Editing a minibinder against an Amycolatopsis ferredoxin subunit

The target is the ferredoxin subunit of a non-heme iron oxygenase from Amycolatopsis: MTKRSTDTAPFPVCPDDELVLNEPRAAETPWGPVAVVRTGTGVYAVTDRCSHADVELSDGFVEGDTLECPAHFSRFCLRTGDALTLPAAEPVDTWTVTVLDGVISVAPRP

The starting design is a minibinder of 94 residues: SERVRIFKLKGPDGVRVKIAVVEDDDGNVQARARVRIRNPDGTIKKSESIRVAFNKKDKDKSDVNELVKTLKRWAELLDPDDKKELEDLIKELQ

Co-folded model of the target and the binder:
């Protein structure tokens, strides 16, 4: 069985102190665009594209641990990527977030 | 067919306004807007939001009038060019 893939190193996004509470930050990564969000419970990362419309989720609105798409106001759970309200029905991908030496980094989920 | 417009507007003293306006071919409008004022340390000093839905052809203007009243208050917080952009949107909504 030869399914072992090359592990992907975390990609730096920004200093930890530059990620402003409830303000989505867009980041270009080797795996495409990612929206990074600090909330009251933690730091989360989702693919920066609404699953229903061709818009960036980083232009949307944060409430609690959800990110609302600016086009049709579908809410996505930042923890799981799940679409919580219609018209979006499909989740968005989530990414692993790490903070090392004061830098927020993202990587594909294991 | 829908038209989505996003406005990201700034003012002094940490003021930010974000507005999303979505209009379909039948004149239905959904709007969400939020003002956020941040302290110098980045924490949120104040946050206020409004969400309305209306049809441009409806005789009942209460929802759009509430949005306009709110946006007029926020326009006074903005830098001049951004204030003008918001005032143009307000005129369009009226």
């Amino acid at each position: 069985m030869t399914k072992r893939s090359t592990d992907t190193a975390p990609f730096p996004v920004c200093p930890d102190d530059e990620l402003v509470l409830n303000e989505p930050r867009a980041a270009e990564t080797p795996w495409g665009p990612v929206a990074v969000v600090r909330t009251g419970t933690g730091v989360y990362a989702v693919t920066d594209r609404c699953s229903h419309a061709d818009v960036e989720l980083s232009d949307g609105f944060v409430e609690g641990d959800t990110l609302e798409c600016p086009a049709h106001f579908s809410r996505f759970c930042l923890r799981t990527g799940d679409a919580l309200t219609l018209p979006a029905a499909e989740p968005v991908d989530t990414w692993t977030v790490t903070v090392l030496d004061g830098v927020i980094s993202v990587a594909p989920r294991p | 067919s829908e038209r989505v417009r996003i406005f990201k507007l700034k003012g002094p003293d940490g003021v930010r306004v974000k507005i999303a306006v979505v209009e379909d071919d039948d004149g239905n409008v959904q709007a969400r807007a939020r003002v956020r004022i941040r302290n110098p340390d980045g924490t949120i000093k104040k946050s206020e939001s409004i969400r309305v839905a209306f049809n441009k052809k409806d005789k009942d203007k209460s929802d759009v009038n509430e949005l306009v009243k709110t946006l007029k208050r926020w326009a006074e917080l903005l830098d001049p060019d951004d204030k003008k952009e918001l005032e143009d949107l307000i005129k369009e909504l009226q």

The site on the target includes a loop from V20 to P24, the helical residues S58 and D59, strands bearing the aromatic F61 and F73 and the acidic E63 and E68, and a loop from P70 to H72. The binder faces it with side chains from four strands. Every structure and outcome here is computed, and nothing has been measured.

Each mutant is made from the best design so far, the incumbent, and compared with it. Edits carry forward only when their mutant becomes the new incumbent.

1. K8->R changes a lysine on the binder's first strand that lies against target D59 and forms a salt bridge with it. The predicted affinity roughly equals that of the incumbent, so K8 stays. Arginine keeps the bridge and adds a hydrogen bond to the backbone of target S58. Elsewhere, binder R36 pairs with target E23, while binder K18 and A20 lose some packing. These gains and losses may cancel.

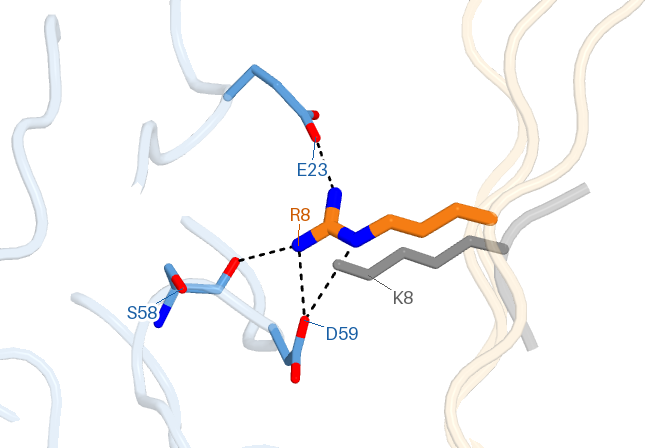
K8->R, with the old side chain in gray, the new one in orange, and target E23, S58 and D59 in blue. Dashes in these pictures mark polar contacts in a single prediction; the text follows the consensus of the predictions, so the two can differ.

2. K18->Y and R32->P come together. Binder K18, on the second strand, touches target D59 and F61 and hydrogen-bonds to the G60 backbone. Binder R32, on the third, rests on target F61 and F73 and forms salt bridges with E63 and E68. This mutant is predicted to bind far more loosely than the incumbent, and it cannot be placed reliably on the target. Proline lacks the backbone NH used in strand pairing, and both edits remove positive charge facing an acidic surface, so either could be responsible.

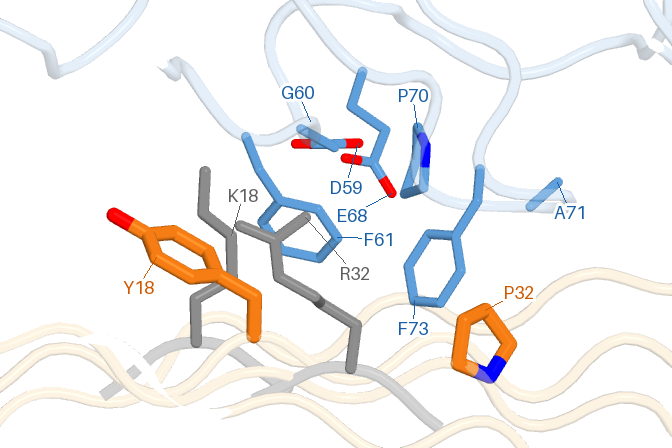
K18->Y and R32->P, with target D59, G60, F61, E68 and F73.

3. K8->F puts an aromatic ring in place of the lysine paired with target D59. The resulting binder is expected to bind less avidly than the incumbent. Phenylalanine still lies against D59 but cannot form a salt bridge. Since arginine is tolerated here, positive charge seems to be the useful property.

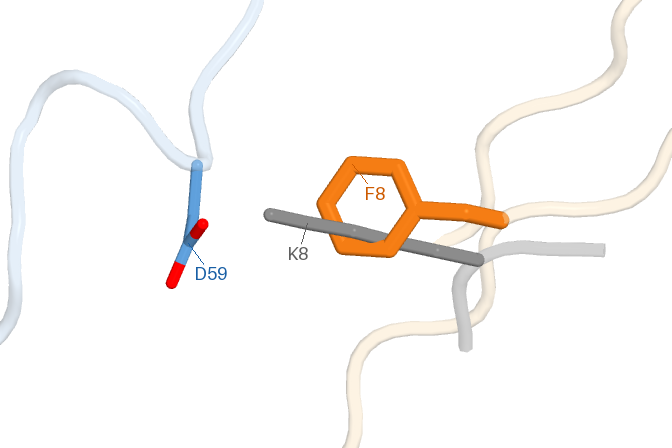
K8->F, with target D59.

4. E2->V replaces a first-strand glutamate that leans on target H72 and hydrogen-bonds to it. Once valine is introduced, the design becomes a weaker binder in the prediction. Valine only grazes target A71 and H72, and binder A20 loses its contact with target P70. The lost polar contact, the lost packing or an exposed nonpolar side chain could each contribute.

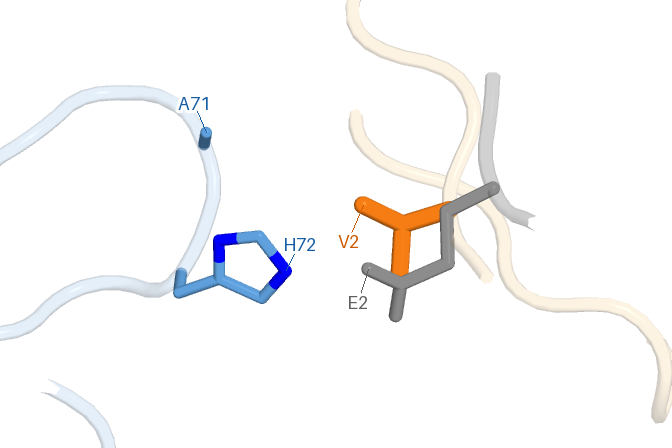
E2->V, with target A71 and H72.

5. E2->T exchanges the same partner of target H72 for a small polar residue. The computed affinity about matches that of the incumbent, which keeps E2. Threonine makes no lasting contact with the target, so losing the H72 hydrogen bond cannot alone explain the valine result. Threonine and valine are similar in shape, which suggests that polarity matters at this position.

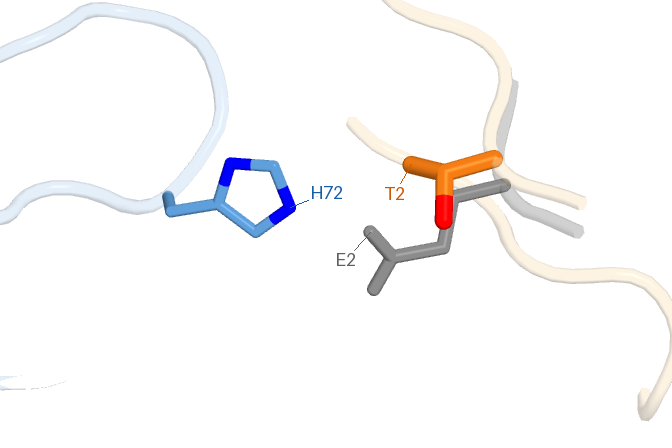
E2->T, with target H72.

6. R51->I replaces a fourth-strand arginine that forms a salt bridge with target E68. Binding is predicted to be on par with the incumbent, and R51 stays. Isoleucine has no stable contact with the target, and binder A20 loses touch with target F73. The bridge may be dispensable because binder R32 also pairs with E68.

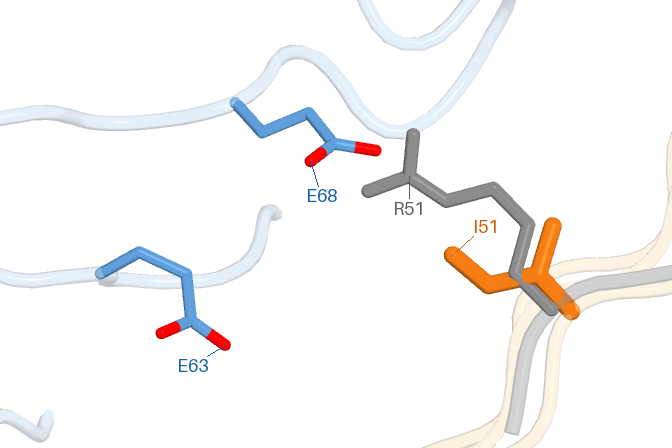
R51->I, with target E63 and E68.

7. R34->K swaps one basic residue for another on the third strand, where arginine rests against target F61. The mutant is expected to bind about as avidly as the incumbent, so the edit is not kept. Lysine holds the F61 contact, hydrogen-bonds to the backbone of target V62 and forms a salt bridge with E63. Added polar contacts need not help, perhaps because the groups involved must give up interactions with water.

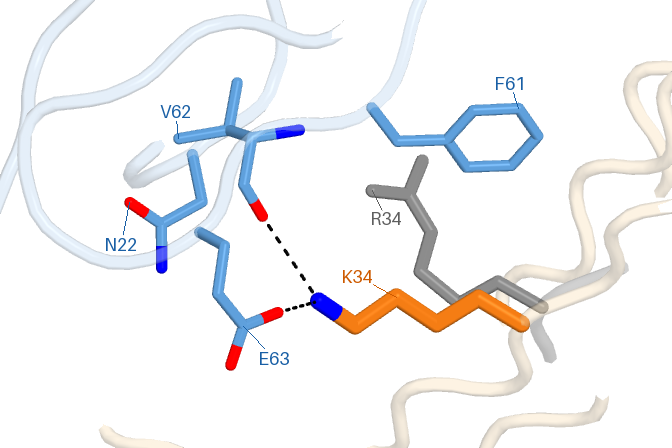
R34->K, with target N22, F61, V62 and E63.

8. V22->N changes a valine on the binder's second strand that sits against target A71. With asparagine in place, the modelled binding becomes tighter, and this mutant is the new incumbent. Asparagine preserves the packing and adds a hydrogen bond to the A71 backbone. The likely benefit is that a compact amide satisfies a polar group in the target's loop without sacrificing the fit.

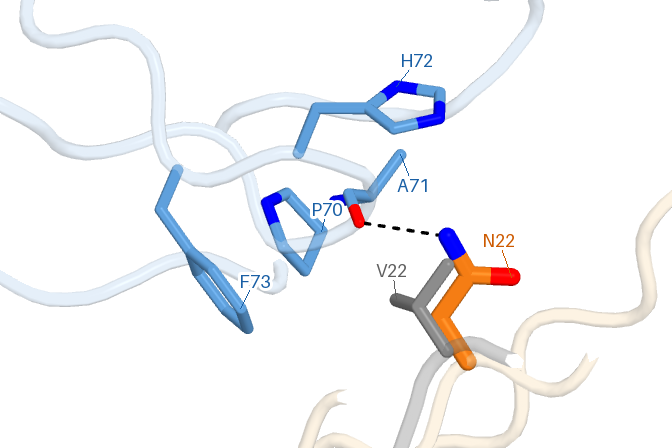
Binder V22->N, with target P70, A71, H72 and F73.

9. Q30->M replaces a third-strand glutamine that lies on target F73. The predicted affinity exceeds that of the incumbent, and M30 is carried forward alongside binder N22. Methionine contacts both H72 and F73 of the target, and binder R51 now reaches F73 too. A flexible, nonpolar side chain probably covers these rings better than a polar amide does.

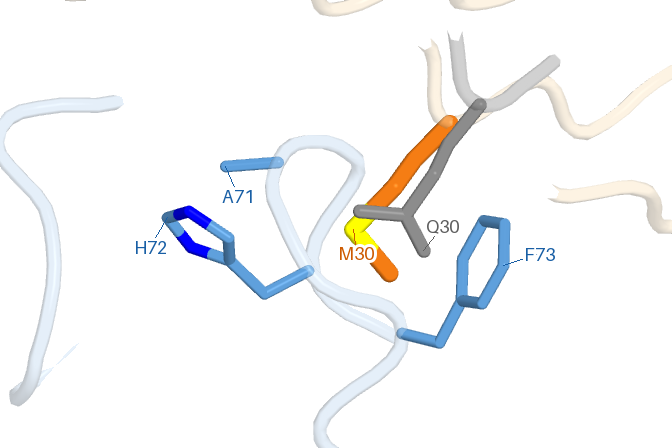
Q30->M, with target A71, H72 and F73.

10. E66->K reverses a charge on the binder's first helix, at a position with no lasting target contact. The prediction puts binding level with the incumbent, so E66 remains. Lysine does not engage the target either. Although the site is acidic, positive charge added away from it appears to do little.

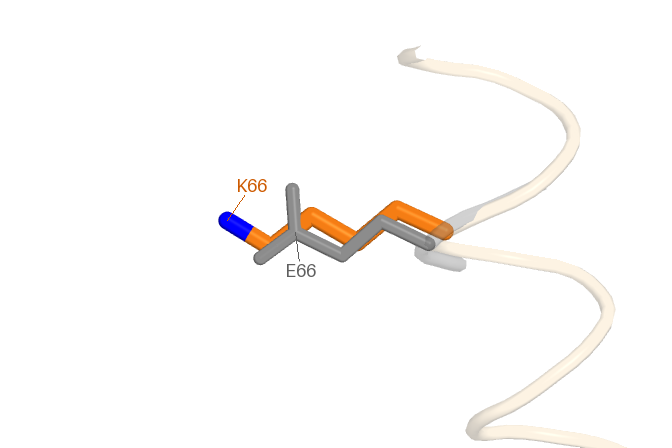
E66->K, with no target residue near enough to be drawn.

11. M30->R puts a charged side chain where methionine covers target H72 and F73. This binder is expected to hold the target less avidly than the incumbent. Arginine touches F73 but not H72, as the original glutamine does. All the residues tried here are consistent with a preference for nonpolar contact across both rings.

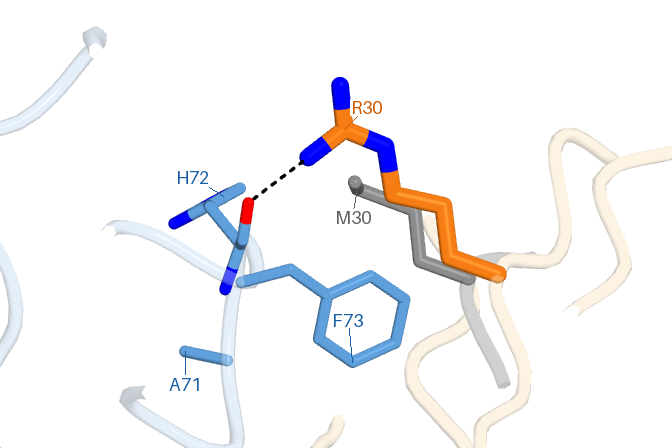
M30->R, with target A71, H72 and F73.

12. S47->E changes a fourth-strand serine that has no regular contact with the target. Once glutamate is introduced, the design becomes a tighter binder in the prediction and takes over as the incumbent. E47 also stays clear of the target, so the contacts do not explain the gain.

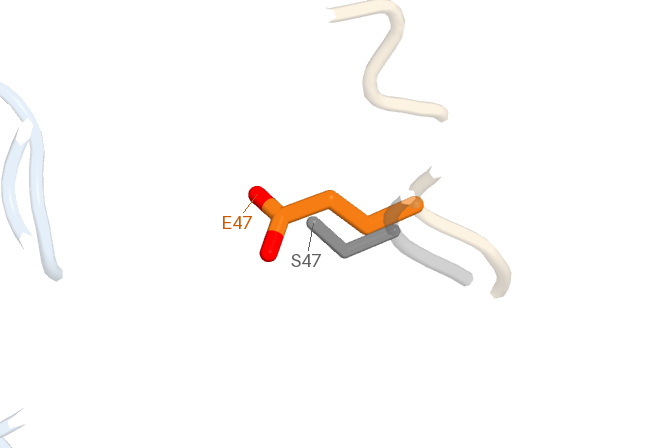
S47->E, with no target residue near enough to be drawn.

13. N22->V restores the binder's original valine in place of the asparagine that touches target A71 and hydrogen-bonds to its backbone. The computed affinity trails that of the incumbent. Valine keeps the packing but loses the hydrogen bond. Seeing the same preference in a design that now carries M30 and E47 strengthens the inference that this bond is useful.

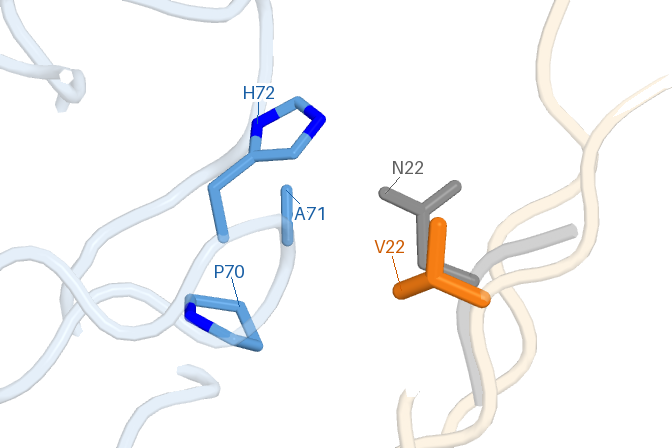
Binder N22->V, with target P70, A71 and H72.

14. N22->G removes the same binder side chain from beside target A71 altogether. Binding is predicted to be looser than for the incumbent. Glycine maintains no contact with the target, giving up both the packing and the hydrogen bond. Its flexibility may also make the strand less stable.

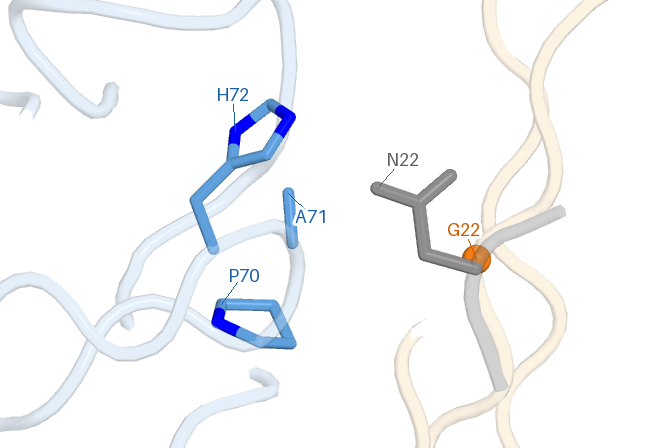
Binder N22->G, with target P70, A71 and H72.

15. R36->I and R38->Y change the third strand together. Binder R36 hydrogen-bonds to the backbone of target N22, while binder R38 touches target V20, hydrogen-bonds to the L21 backbone and forms a salt bridge with E23. The mutant is expected to bind more avidly than the incumbent, and both edits are kept. Y38 gives up the salt bridge, but retains a hydrogen bond to the L21 backbone and lies against both V20 and L21. I36 only brushes target N22. Binder I44 now settles against target L21 and N22, and binder R32 against target E68. Broader nonpolar contact with the loop is a plausible reason, though neither edit can be credited alone.

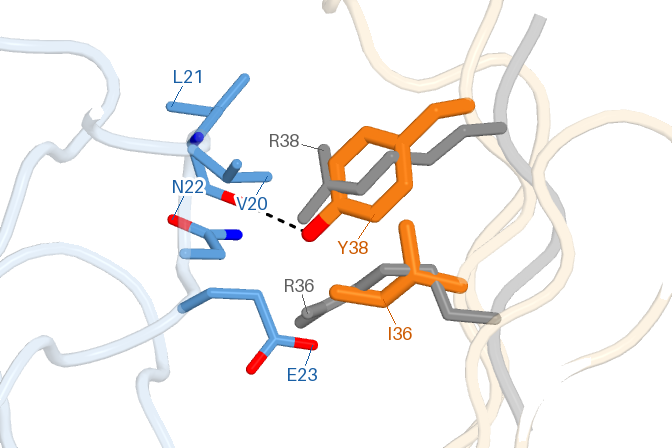
R36->I and R38->Y, with target V20, L21, N22 and E23.

16. K18->E and I19->L alter neighbors on the second strand. In the incumbent, K18 forms a salt bridge with target E23, hydrogen-bonds to the G60 backbone and rests on F61, which binder I19 scarcely reaches. The predicted affinity falls far below that of the incumbent. E18 keeps only the F61 contact, L19 remains marginal, and the binder shifts on the target. Its first strand picks up contacts with target S58, F61 and P70, but binder K8 loses its bridge to D59, binder V4 leaves V55, and binder N22 no longer packs against A71. Repulsion between E18 and the acidic site is the likeliest cause, although a contribution from L19 cannot be excluded.

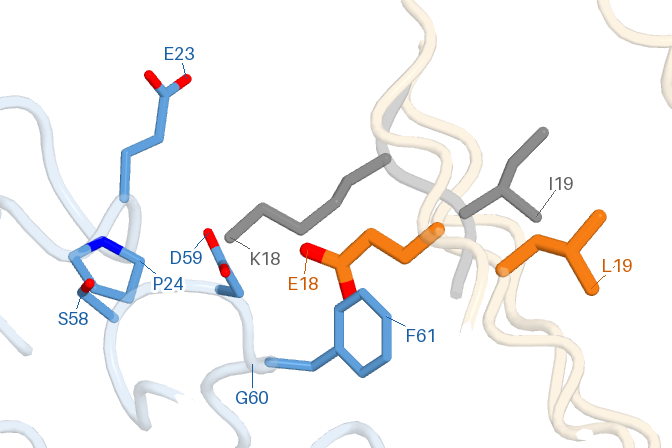
K18->E and I19->L, with target E23, S58, D59, G60 and F61.

17. Y38->E replaces the tyrosine that covers target V20 and L21 and hydrogen-bonds to the L21 backbone. The modelled binding is looser than that of the incumbent. Glutamate merely skims V20. Binder R32 also loses its packing against target E68, and binder R51 comes close to the like-charged target R75. An acidic side chain is probably a poor match for nonpolar loop residues with target E23 nearby.

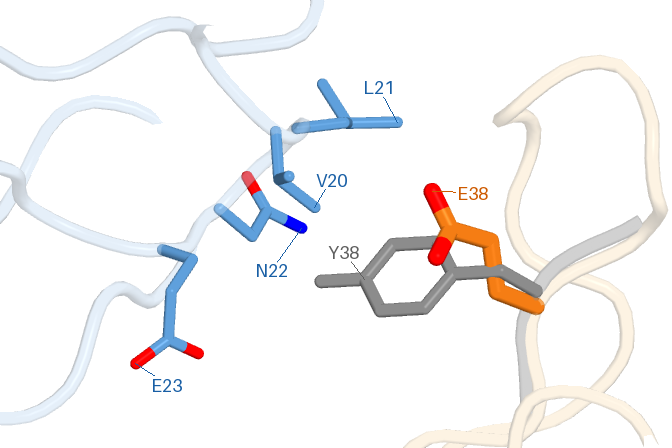
Y38->E, with target V20, L21, N22 and E23.

18. E2->D shortens the acidic side chain that rests on target H72 and hydrogen-bonds to it. This binder is expected to bind about as avidly as the incumbent, so E2 stays. Aspartate keeps the hydrogen bond without the packing. Together with threonine, it suggests that the position accepts polar residues of different lengths.

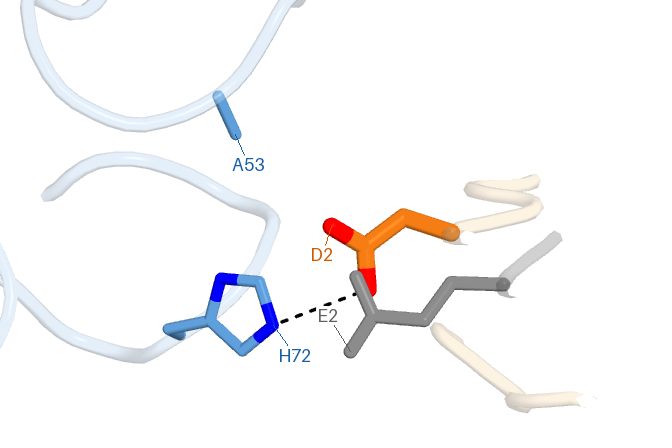
E2->D, with target A53 and H72.

The best design overall is mutant 15, which carries V22->N, Q30->M, R36->I, R38->Y and S47->E. It is predicted to bind far better than the starting design, and its interface is modelled with confidence.

Its sequence is: SERVRIFKLKGPDGVRVKIAVNEDDDGNVMARARVIIYNPDGTIKKEESIRVAFNKKDKDKSDVNELVKTLKRWAELLDPDDKKELEDLIKELQ

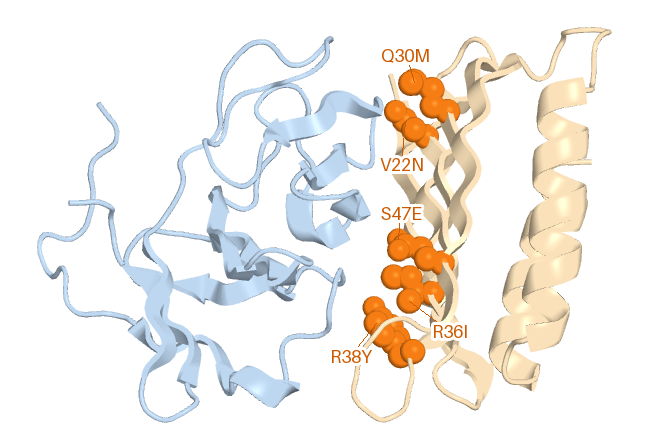
The whole final complex, with the target in pale blue, the binder in pale orange, and the side chains that differ from the start as orange spheres.

Against this target, the predictions favor a sheet with long, basic side chains facing the acidic residues. Binder K8 pairs with target D59, binder K18 and R34 with target E23, and binder R32 with target E63 and E68. K18, R32 and R34 also lie against target F61, so they supply packing as well as charge. Lysine and arginine serve about equally at positions 8 and 34. Binder V4, I6 and A20 add nonpolar contact around target P70 and A71, although no edit tests them.

Around these residues, the predictions favor asparagine at binder position 22 to hydrogen-bond to the target's A71 backbone, and methionine at 30 to cover target H72 and F73. Tyrosine at 38, introduced with isoleucine at 36, suits the target's V20 and L21, where binder I44 also makes contact. Position 2 accepts several polar residues, the salt bridge from 51 appears optional, and glutamate at 47 is favored for no visible reason.

The predictions disfavor phenylalanine in place of the charge at binder position 8, valine at 2, valine or glycine at 22, arginine at 30 and glutamate at 38. The largest predicted losses come from paired edits that remove K18, one of which also puts proline at 32, so the cautious course is to keep these basic residues and their strands intact.